User: How can a nanobody grip a largely helical surface where charged side chains lie among nonpolar ones, when burying a charge means stripping away its water? The target is an RNA-guided endonuclease of the TnpB family, from Bacillota.

Target sequence: MQKGIKFRIYPNREQKNFIHQTLRCCRFIYNRGLAMRKEGYENGEKIGYSQTSAMLTELKKQEEFVFLKAADSIALQQSLRDLDRGFVNFFQKRASYPTFKSKHNWFQSYRTVNQKDNIRIVGRYIKLPKLGFVKIRQSMEVEKINHVIIEHTPAGKYFAVLNVDFEPEPRSNAGGTIGIDVGIKAFYSDSNGNTVSNPRYLERSMRKLIREQRRLSRKQKDSHNREKQRIRVARVYEKVTNQRNDFLQKPSTMLVRENQ

Starting nanobody: EVQLVESGGGLVQPGGSLRLSCAASGFTFKFYGMSWVRQAPGKGLEWIGRIGFYGSTKYNPSLKSLVTISRDNSKNTLYLQMNSLRAEDTATYYCAKLDLLAGDATGFDGLDYWGQGTTVTVSS

The predicted pose of the binder on its target:
Amino acid sequence: MQKGIKFRIYPNREQKNFIHQTLRCCRFIYNRGLAMRKEGYENGEKIGYSQTSAMLTELKKQEEFVFLKAADSIALQQSLRDLDRGFVNFFQKRASYPTFKSKHNWFQSYRTVNQKDNIRIVGRYIKLPKLGFVKIRQSMEVEKINHVIIEHTPAGKYFAVLNVDFEPEPRSNAGGTIGIDVGIKAFYSDSNGNTVSNPRYLERSMRKLIREQRRLSRKQKDSHNREKQRIRVARVYEKVTNQRNDFLQKPSTMLVRENQ
Amino acid sequence: EVQLVESGGGLVQPGGSLRLSCAASGFTFKFYGMSWVRQAPGKGLEWIGRIGFYGSTKYNPSLKSLVTISRDNSKNTLYLQMNSLRAEDTATYYCAKLDLLAGDATGFDGLDYWGQGTTVTVSS
């Protein structure tokens, strides 16, 4: 029998930076896997977990995507398993079609797995993959830890949800999910078949967002410059989101861009 | 450094055909969708179509019967085949790279790098 037990954790600054790097990378690979599965469907192919996992392996080999190696590798794979479960649930009519994760989601989490005691409680600390020893407020004893969900809340608090083996007793389980959406959907034209394209100001903002995200991926972990770049990315992302909402609310029209 | 270099433009007679090429470097071509866009003199940008990394294509409905997009991942090259060209097809033709995170993008959504363009003139 398994249950989740939620404990508050107190990561230091370096540990917080790693957690957020892993959260961003999990969102990135989840969305990339979703894009891959959507295109496969357009081609009449069924793309599942094994193909998205192979894609992750190939991405990690490229210098362009070396930032993925700095994240918890187990968490990246678990994100693709979550995507696959979303499709299984959709085909079984238990859920809607999976959607891109948004960075505007209040709640963020990732899952990592205990392998050969790489997750354990030692005194007032929990050892976690690539995080080392994180201070934990343990309110009850735990036995066999199967996996851990690391959560970050809108209030700025961090939690570890431990999946443990137990003998059956009634218990509350605090769960959470993370949704981070970086996808920007294309606009289709009216019923006459005319294509309505993004305005140039939205094109510029989208290009800037991509550049600033790449700059962020190249910054050193835990640097002051990386935090400044993260805030810059967040501001550009907010602008893109506002411009997209503005554009979607306007009547369907063909925008002809003139040179400015 | 990402580079996209279009070629194959030039003068062509009405009713003619032309094949444009786009040589890509500085990124792992096979992981990215690619797009063609054009700009007629004094006009705004017009999206032509895109090809995904699996080879799926989507086209501007007004151009769908006139164009074919293809790619050769072994040569890092994108192609645009155009047929039955008319004077209104006179434009600068750009290839553009989709961002890896653009999802199911069409139109201008998710385009992050553009080539310098190649000019096609359709004139008798």

Reply: We can compare each variant with the parent sequence, meaning the best design so far. All structures and outcomes here are computed predictions, untested by experiment. Numbering is sequential along each chain and follows no antibody scheme.

User: Binder Phe53, in CDR2, rests against target Arg32 and Met36 and makes a backbone hydrogen bond to Glu39. Binder Thr106, in CDR3, has no steady contact. True or false: Phe53Leu with Thr106Asp would boost affinity.

Reply: False; predicted affinity drops sharply. No reliable bound arrangement emerges. Losing the aromatic ring may cost packing, but the new charge could also contribute.

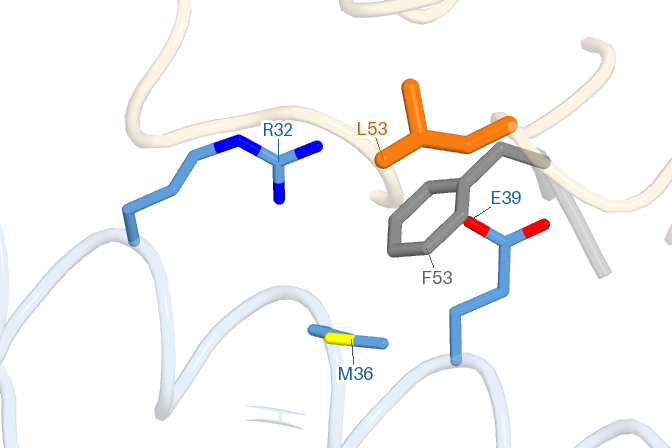
Phe53Leu is shown with the old side chain in gray, the new one in orange, and target Arg32, Met36 and Glu39 in blue. Here and below, any dashes link polar atoms that lie close in one sampled model; some don't hold up in repeat predictions, and the text doesn't count them.

User: Binder Gly103, in CDR3, makes no lasting contact. What's the binding verdict on Gly103Val?

Reply: Favorable: stronger predicted binding. Valine meets target Ala35, the binder shifts, and its Phe53 gains packing against target Glu39. A small branched side chain probably covers nonpolar surface that glycine leaves bare. This variant becomes the parent sequence.

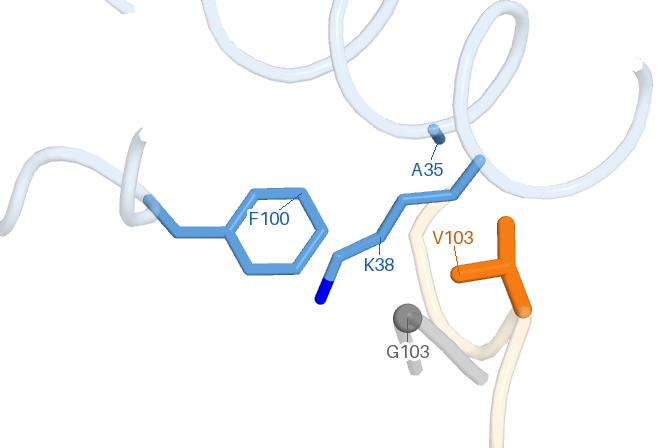
Gly103Val is shown near target Ala35, Lys38 and Phe100, with the old binder laid onto the new pose.

User: Binder Thr28, in CDR1, touches target Gln62 and hydrogen-bonds to Glu64 through both backbone and side chain. Is binding increased, decreased or unchanged by Thr28Leu?

Reply: Greatly decreased in the prediction, with no dependable pose. Leucine is larger and has no hydroxyl, so it probably suits this polar edge poorly.

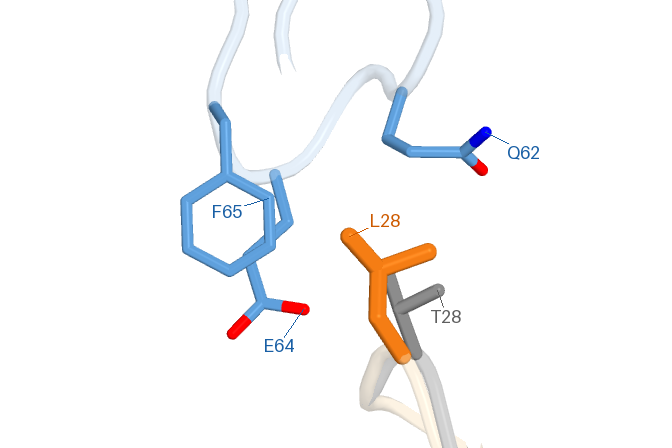
Thr28Leu is overlaid on the earlier pose beside target Gln62, Glu64 and Phe65.

User: Binder Phe53 now contacts target Arg32, Ala35, Met36 and Glu39. Describe how the Phe53Tyr variant binds compared with the parent sequence.

Reply: It is predicted to bind about equally well, so the parent sequence stays. Tyrosine keeps the backbone hydrogen bond to target Glu39 but loses the ring's steady packing. Binder Ser56 also stops packing against target Glu39, and binder Leu100 loses its backbone bond to target Arg32. The contacts don't explain why these losses cost so little.

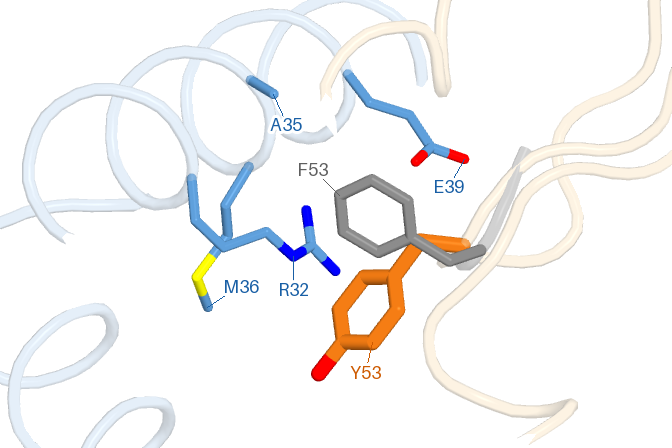
Phe53Tyr is shown with target Arg32, Ala35, Met36 and Glu39.

User: Next to that phenylalanine, binder Tyr54 lies against target Met36, Glu39 and Ile47, with backbone hydrogen bonds to Glu39 and Asn43. Would a variant with Phe53Lys and Tyr54Met outcompete the parent sequence?

Reply: No, it is expected to lose badly, and it finds no convincing placement. Two flexible chains, one charged, probably cannot replace two broad rings over the target's nonpolar patch. Their separate effects are unknown.

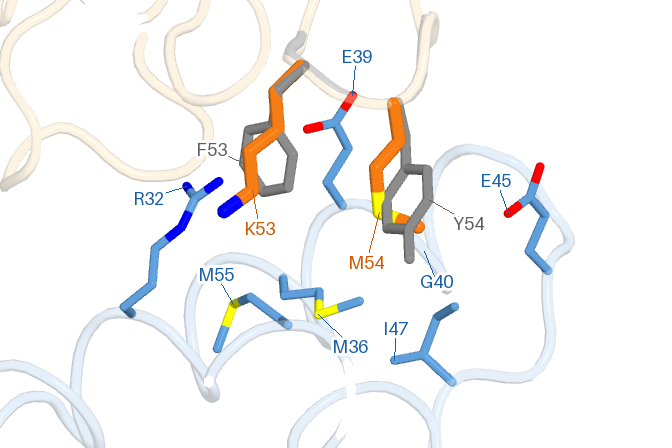
Phe53Lys and Tyr54Met are overlaid on the earlier pose near target Arg32, Met36, Glu39 and Ile47.

User: Binder Asp104 forms a salt bridge with target Lys38 but sits near the like charge of Glu42, while binder Thr28 holds target Gln62 and Glu64. True or false: Thr28Tyr with Asp104Tyr would raise affinity.

Reply: False; computed affinity goes down. In a shifted pose, binder Tyr28 hydrogen-bonds to target Glu58 and still touches Gln62, but keeps only its backbone bond to Glu64. Binder Tyr104 leans on target Glu42, and binder Phe31 leaves target Gln62. The new contacts apparently don't repay the lost salt bridge and threonine hydrogen bond.

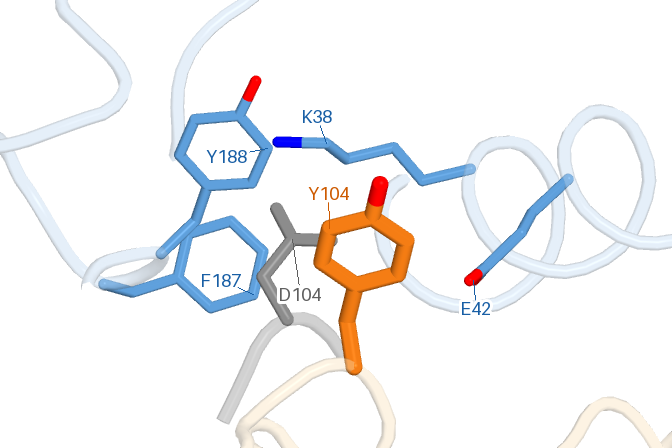
Asp104Tyr is shown near target Lys38, Glu42, Phe187 and Tyr188, with the old binder laid onto the new pose.

User: Binder Gly52 only grazes target Glu39. What's the verdict on Gly52Ser together with Thr28Ser, which trims the partner of target Gln62 and Glu64?

Reply: Unfavorable: much weaker predicted binding, with no trustworthy pose. Position 52 may need glycine's small size or backbone freedom, though the missing threonine methyl could matter too.

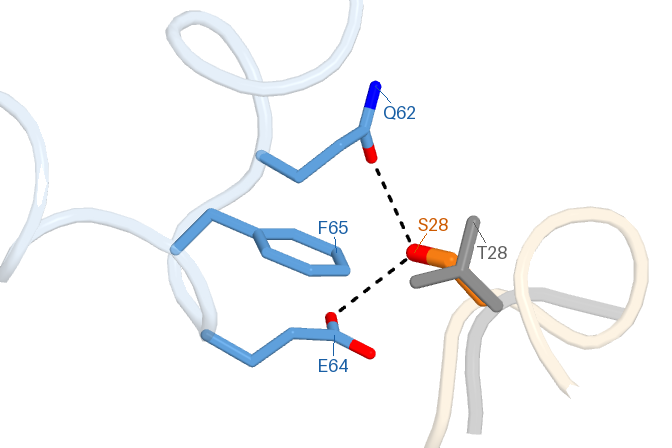
Thr28Ser is shown beside target Gln62, Glu64 and Phe65.

User: Binder Phe31 nestles among target Glu58, Leu59, Gln62 and Phe65, with a backbone bond to Arg32. Binder Ser56 hydrogen-bonds to target Glu39. Classify the effect of Phe31Trp with Ser56Asp on binding.

Reply: Strongly decreased, by prediction, and the binder has no settled position. Aspartate would put a negative charge beside target Glu39, so repulsion is plausible, but this pair cannot separate that from tryptophan's bulk.

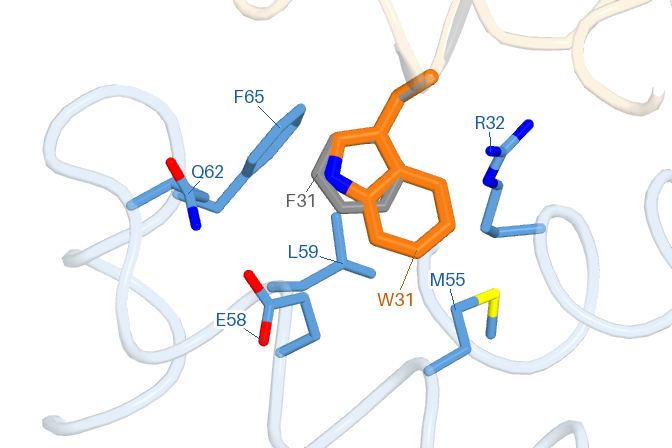
Phe31Trp is overlaid on the earlier pose among target Arg32, Glu58, Leu59, Gln62 and Phe65.

User: Take binder Thr28 again, at target Gln62 and Glu64, and binder Phe53, over the helix bearing target Met36. How does a variant with Thr28Ser and Phe53Leu compare with the parent sequence?

Reply: It is modelled to bind more weakly. Serine keeps both hydrogen bonds to target Glu64 but loses Gln62. Leucine retains only target Glu39, and binder Tyr54 loses target Ile47, so reduced packing is the likely cost. Because a pose survives, Gly52Ser and Thr106Asp become more suspect in the earlier pairs, though neither is isolated.

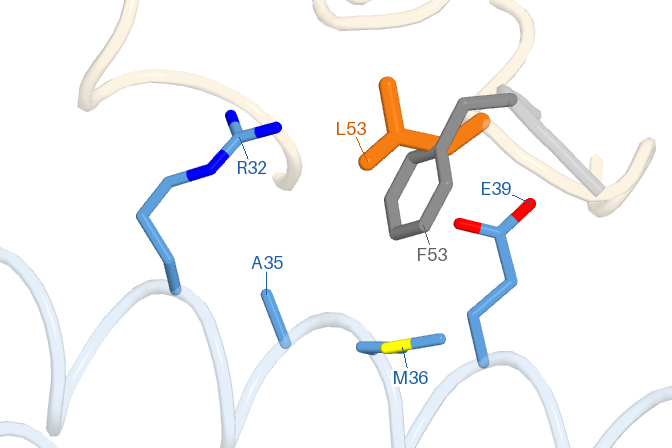
Phe53Leu is shown with target Arg32, Ala35, Met36 and Glu39.

User: Together, binder Phe53 and Tyr54 cover target Arg32, Ala35, Met36, Glu39 and Ile47. Would Phe53Asn with Tyr54Asn outcompete the parent sequence?

Reply: No, it is predicted to fall far behind, with no credible docking. Short polar amides probably cover this surface poorly, which fits the other variant that removes both rings.

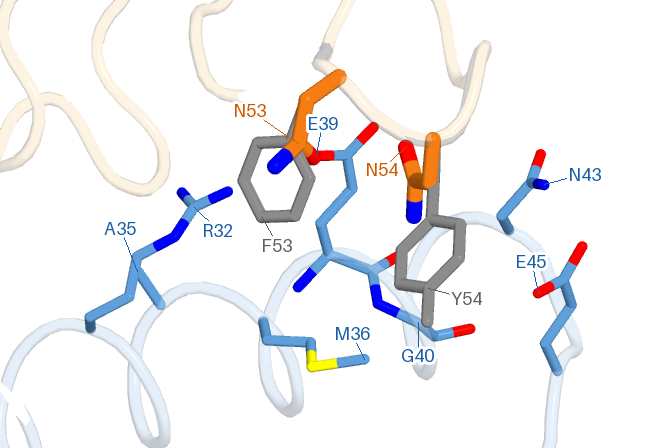
Phe53Asn and Tyr54Asn are overlaid on the earlier pose near target Arg32, Ala35, Met36 and Glu39.

User: Binder Leu100 touches target Phe28, Arg32 and Phe65, and bonds through its backbone to that arginine, which binder Phe53 also contacts. True or false: Phe53Tyr with Leu100Val would boost affinity.

Reply: False; predicted affinity falls. Valine keeps both target phenylalanines but loses Arg32, while tyrosine packs against that arginine and hydrogen-bonds to its backbone. Binder Thr28 loses its packing with target Gln62, and binder Lys30 its salt bridge with target Glu58. Since Phe53Tyr alone is roughly neutral, the shorter valine is the likelier cause, alone or in combination.

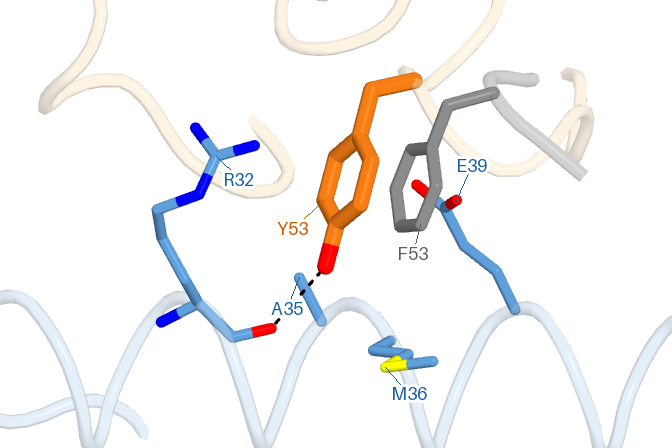
Phe53Tyr is shown beside target Arg32, Ala35, Met36 and Glu39.

User: Binder Val103 sits against target Ala35. What's the binding verdict on Val103Met?

Reply: Unfavorable: weaker computed binding. Methionine still reaches only target Ala35. It may pay for ordering a longer, flexible chain without gaining another partner.

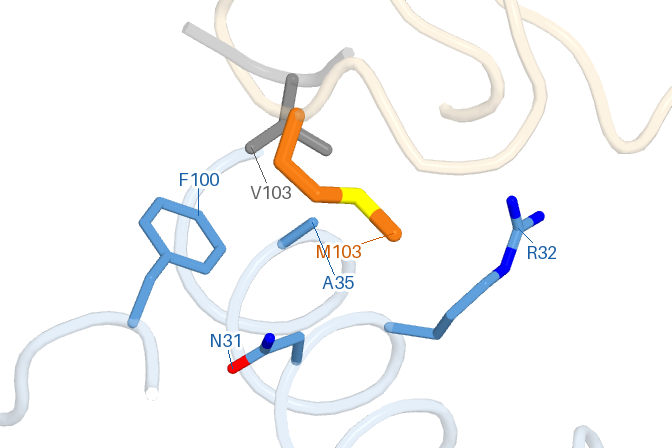
Val103Met is shown near target Asn31, Arg32, Ala35 and Phe100, with the old binder laid onto the new pose.

User: The parent sequence still has Leu100 on target Phe28, Arg32 and Phe65, and its Val103 on target Ala35. Classify the effect of Leu100Glu with Val103Ile.

Reply: Predicted binding is increased, and both substitutions carry forward. Glutamate keeps the backbone bond to target Arg32 and contact with Phe65, while isoleucine reaches target Asn31, Arg32, Ala35 and Phe100. As the pose shifts, binder Phe53 gives up target Arg32 and Glu39 for Met55. Broader CDR3 packing may help, as may an acid near the arginine, although no salt bridge appears there. Neither substitution can take sole credit.

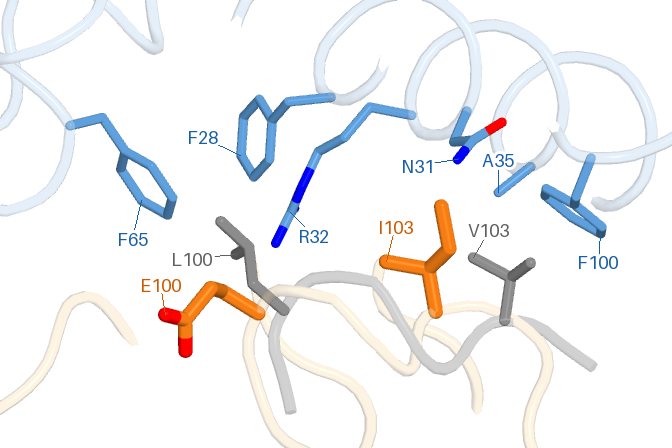
Leu100Glu and Val103Ile are shown near target Phe28, Arg32, Ala35, Phe65 and Phe100, with the old binder laid onto the new pose.

User: Binder Asp99 forms a salt bridge with target Arg244, and binder Ile103 has that broad contact around target Ala35. Describe how Asp99Asn with Ile103Val binds relative to the parent sequence.

Reply: It is predicted to bind more tightly and becomes the parent sequence. The pose moves again, leaving asparagine without a steady partner and valine against target Arg32, Ala35 and Phe100. The contacts don't explain the gain, since a salt bridge disappears. Removing a charge beside binder Glu100 might ease repulsion within the loop.

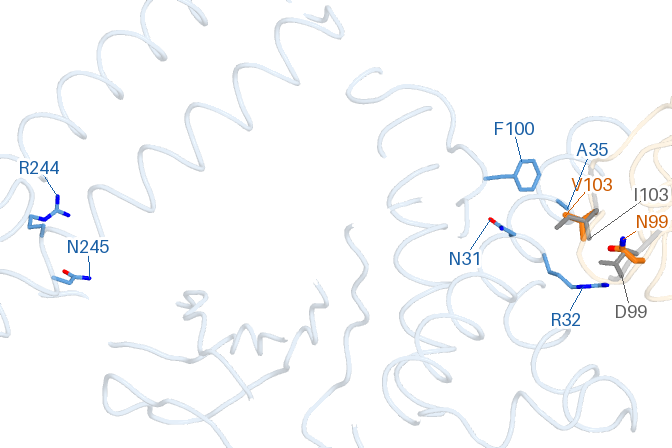
Asp99Asn and Ile103Val are shown with target Arg32, Ala35, Phe100 and Arg244.

User: Binder Phe27 just brushes target Glu64, and binder Phe31 remains among target Glu58, Leu59, Gln62 and Phe65. Would Phe27His with Phe31Trp outcompete the parent sequence?

Reply: Plausibly not; they look evenly matched in the prediction, and neither substitution is kept. In a shifted pose, tryptophan trades target Gln62 for Met55 and preserves the backbone bond to Arg32. A larger ring seems tolerable, which points toward Ser56Asp in the earlier pair, though the parent sequence differs.

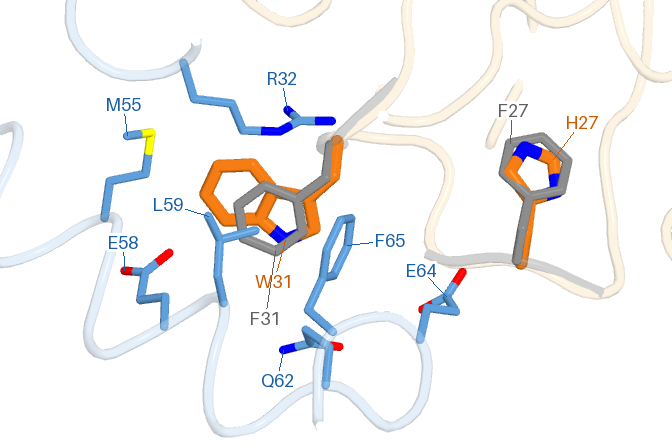
Phe27His and Phe31Trp are shown with target Met55, Glu58, Leu59, Gln62, Glu64 and Phe65.

User: Binder Val103 contacts target Arg32, Ala35 and Phe100, while binder Asp104 pairs with target Lys38 and also touches Phe100. True or false: Val103Phe with Asp104Gly would raise affinity.

Reply: False; expected affinity falls steeply. Phenylalanine touches only target Ala35, and glycine holds nothing steadily. The binder shifts, its Phe53 regaining the backbone bond to target Glu39 but losing Met55. An oversized ring and the missing salt bridge may both contribute.

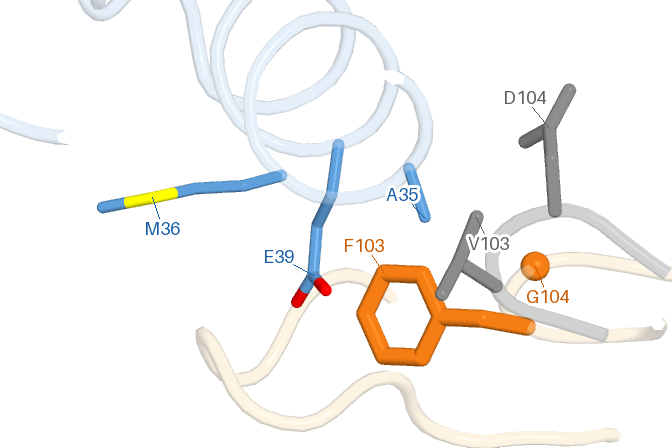
Val103Phe and Asp104Gly are shown with target Ala35, Met36 and Glu39, with the old binder laid onto the new pose.

User: Which design ranks best overall?

Reply: The one carrying Asp99Asn, Leu100Glu and Gly103Val, all in CDR3. It ranks far above the start in predicted binding, and its interface is modelled with confidence.

Its sequence: EVQLVESGGGLVQPGGSLRLSCAASGFTFKFYGMSWVRQAPGKGLEWIGRIGFYGSTKYNPSLKSLVTISRDNSKNTLYLQMNSLRAEDTATYYCAKLNELAVDATGFDGLDYWGQGTTVTVSS

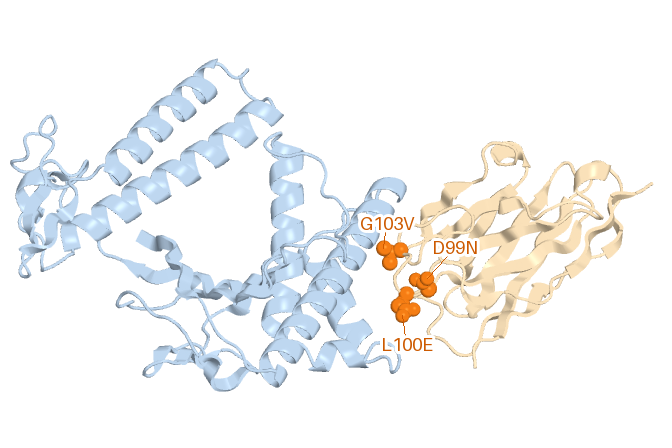
The whole final complex is shown with the target in pale blue, the binder in pale orange and the side chains that differ from the start as orange spheres.

User: What does this target want from a binder?

Reply: In CDR1, the predictions favor threonine at 28, offering a hydroxyl to target Glu64 and packing to Gln62, and an aromatic ring at 31 against target Leu59 and Phe65. In CDR2, they favor rings at 53 and 54 around target Met36, followed by backbone hydrogen bonds to Glu39. Binder Tyr32 bonds to target Glu64, and binder Lys30 and Lys58 pair with target Glu58 and Glu42, though no variant probes those binder positions.

In CDR3, they favor a compact branched side chain at 103 against target Ala35, the only gain traced to a single substitution. Aspartate at 104 suits target Lys38, while neutral Asn99 beside Glu100 in the binder has support only from paired changes.

The predictions argue against leucine at binder position 28, methionine at 103 and removing both CDR2 rings. With less certainty, they also disfavor a side chain at 52, an acid at 56 or 106, valine at 100, a large ring at 103 and giving up the salt bridge at 104.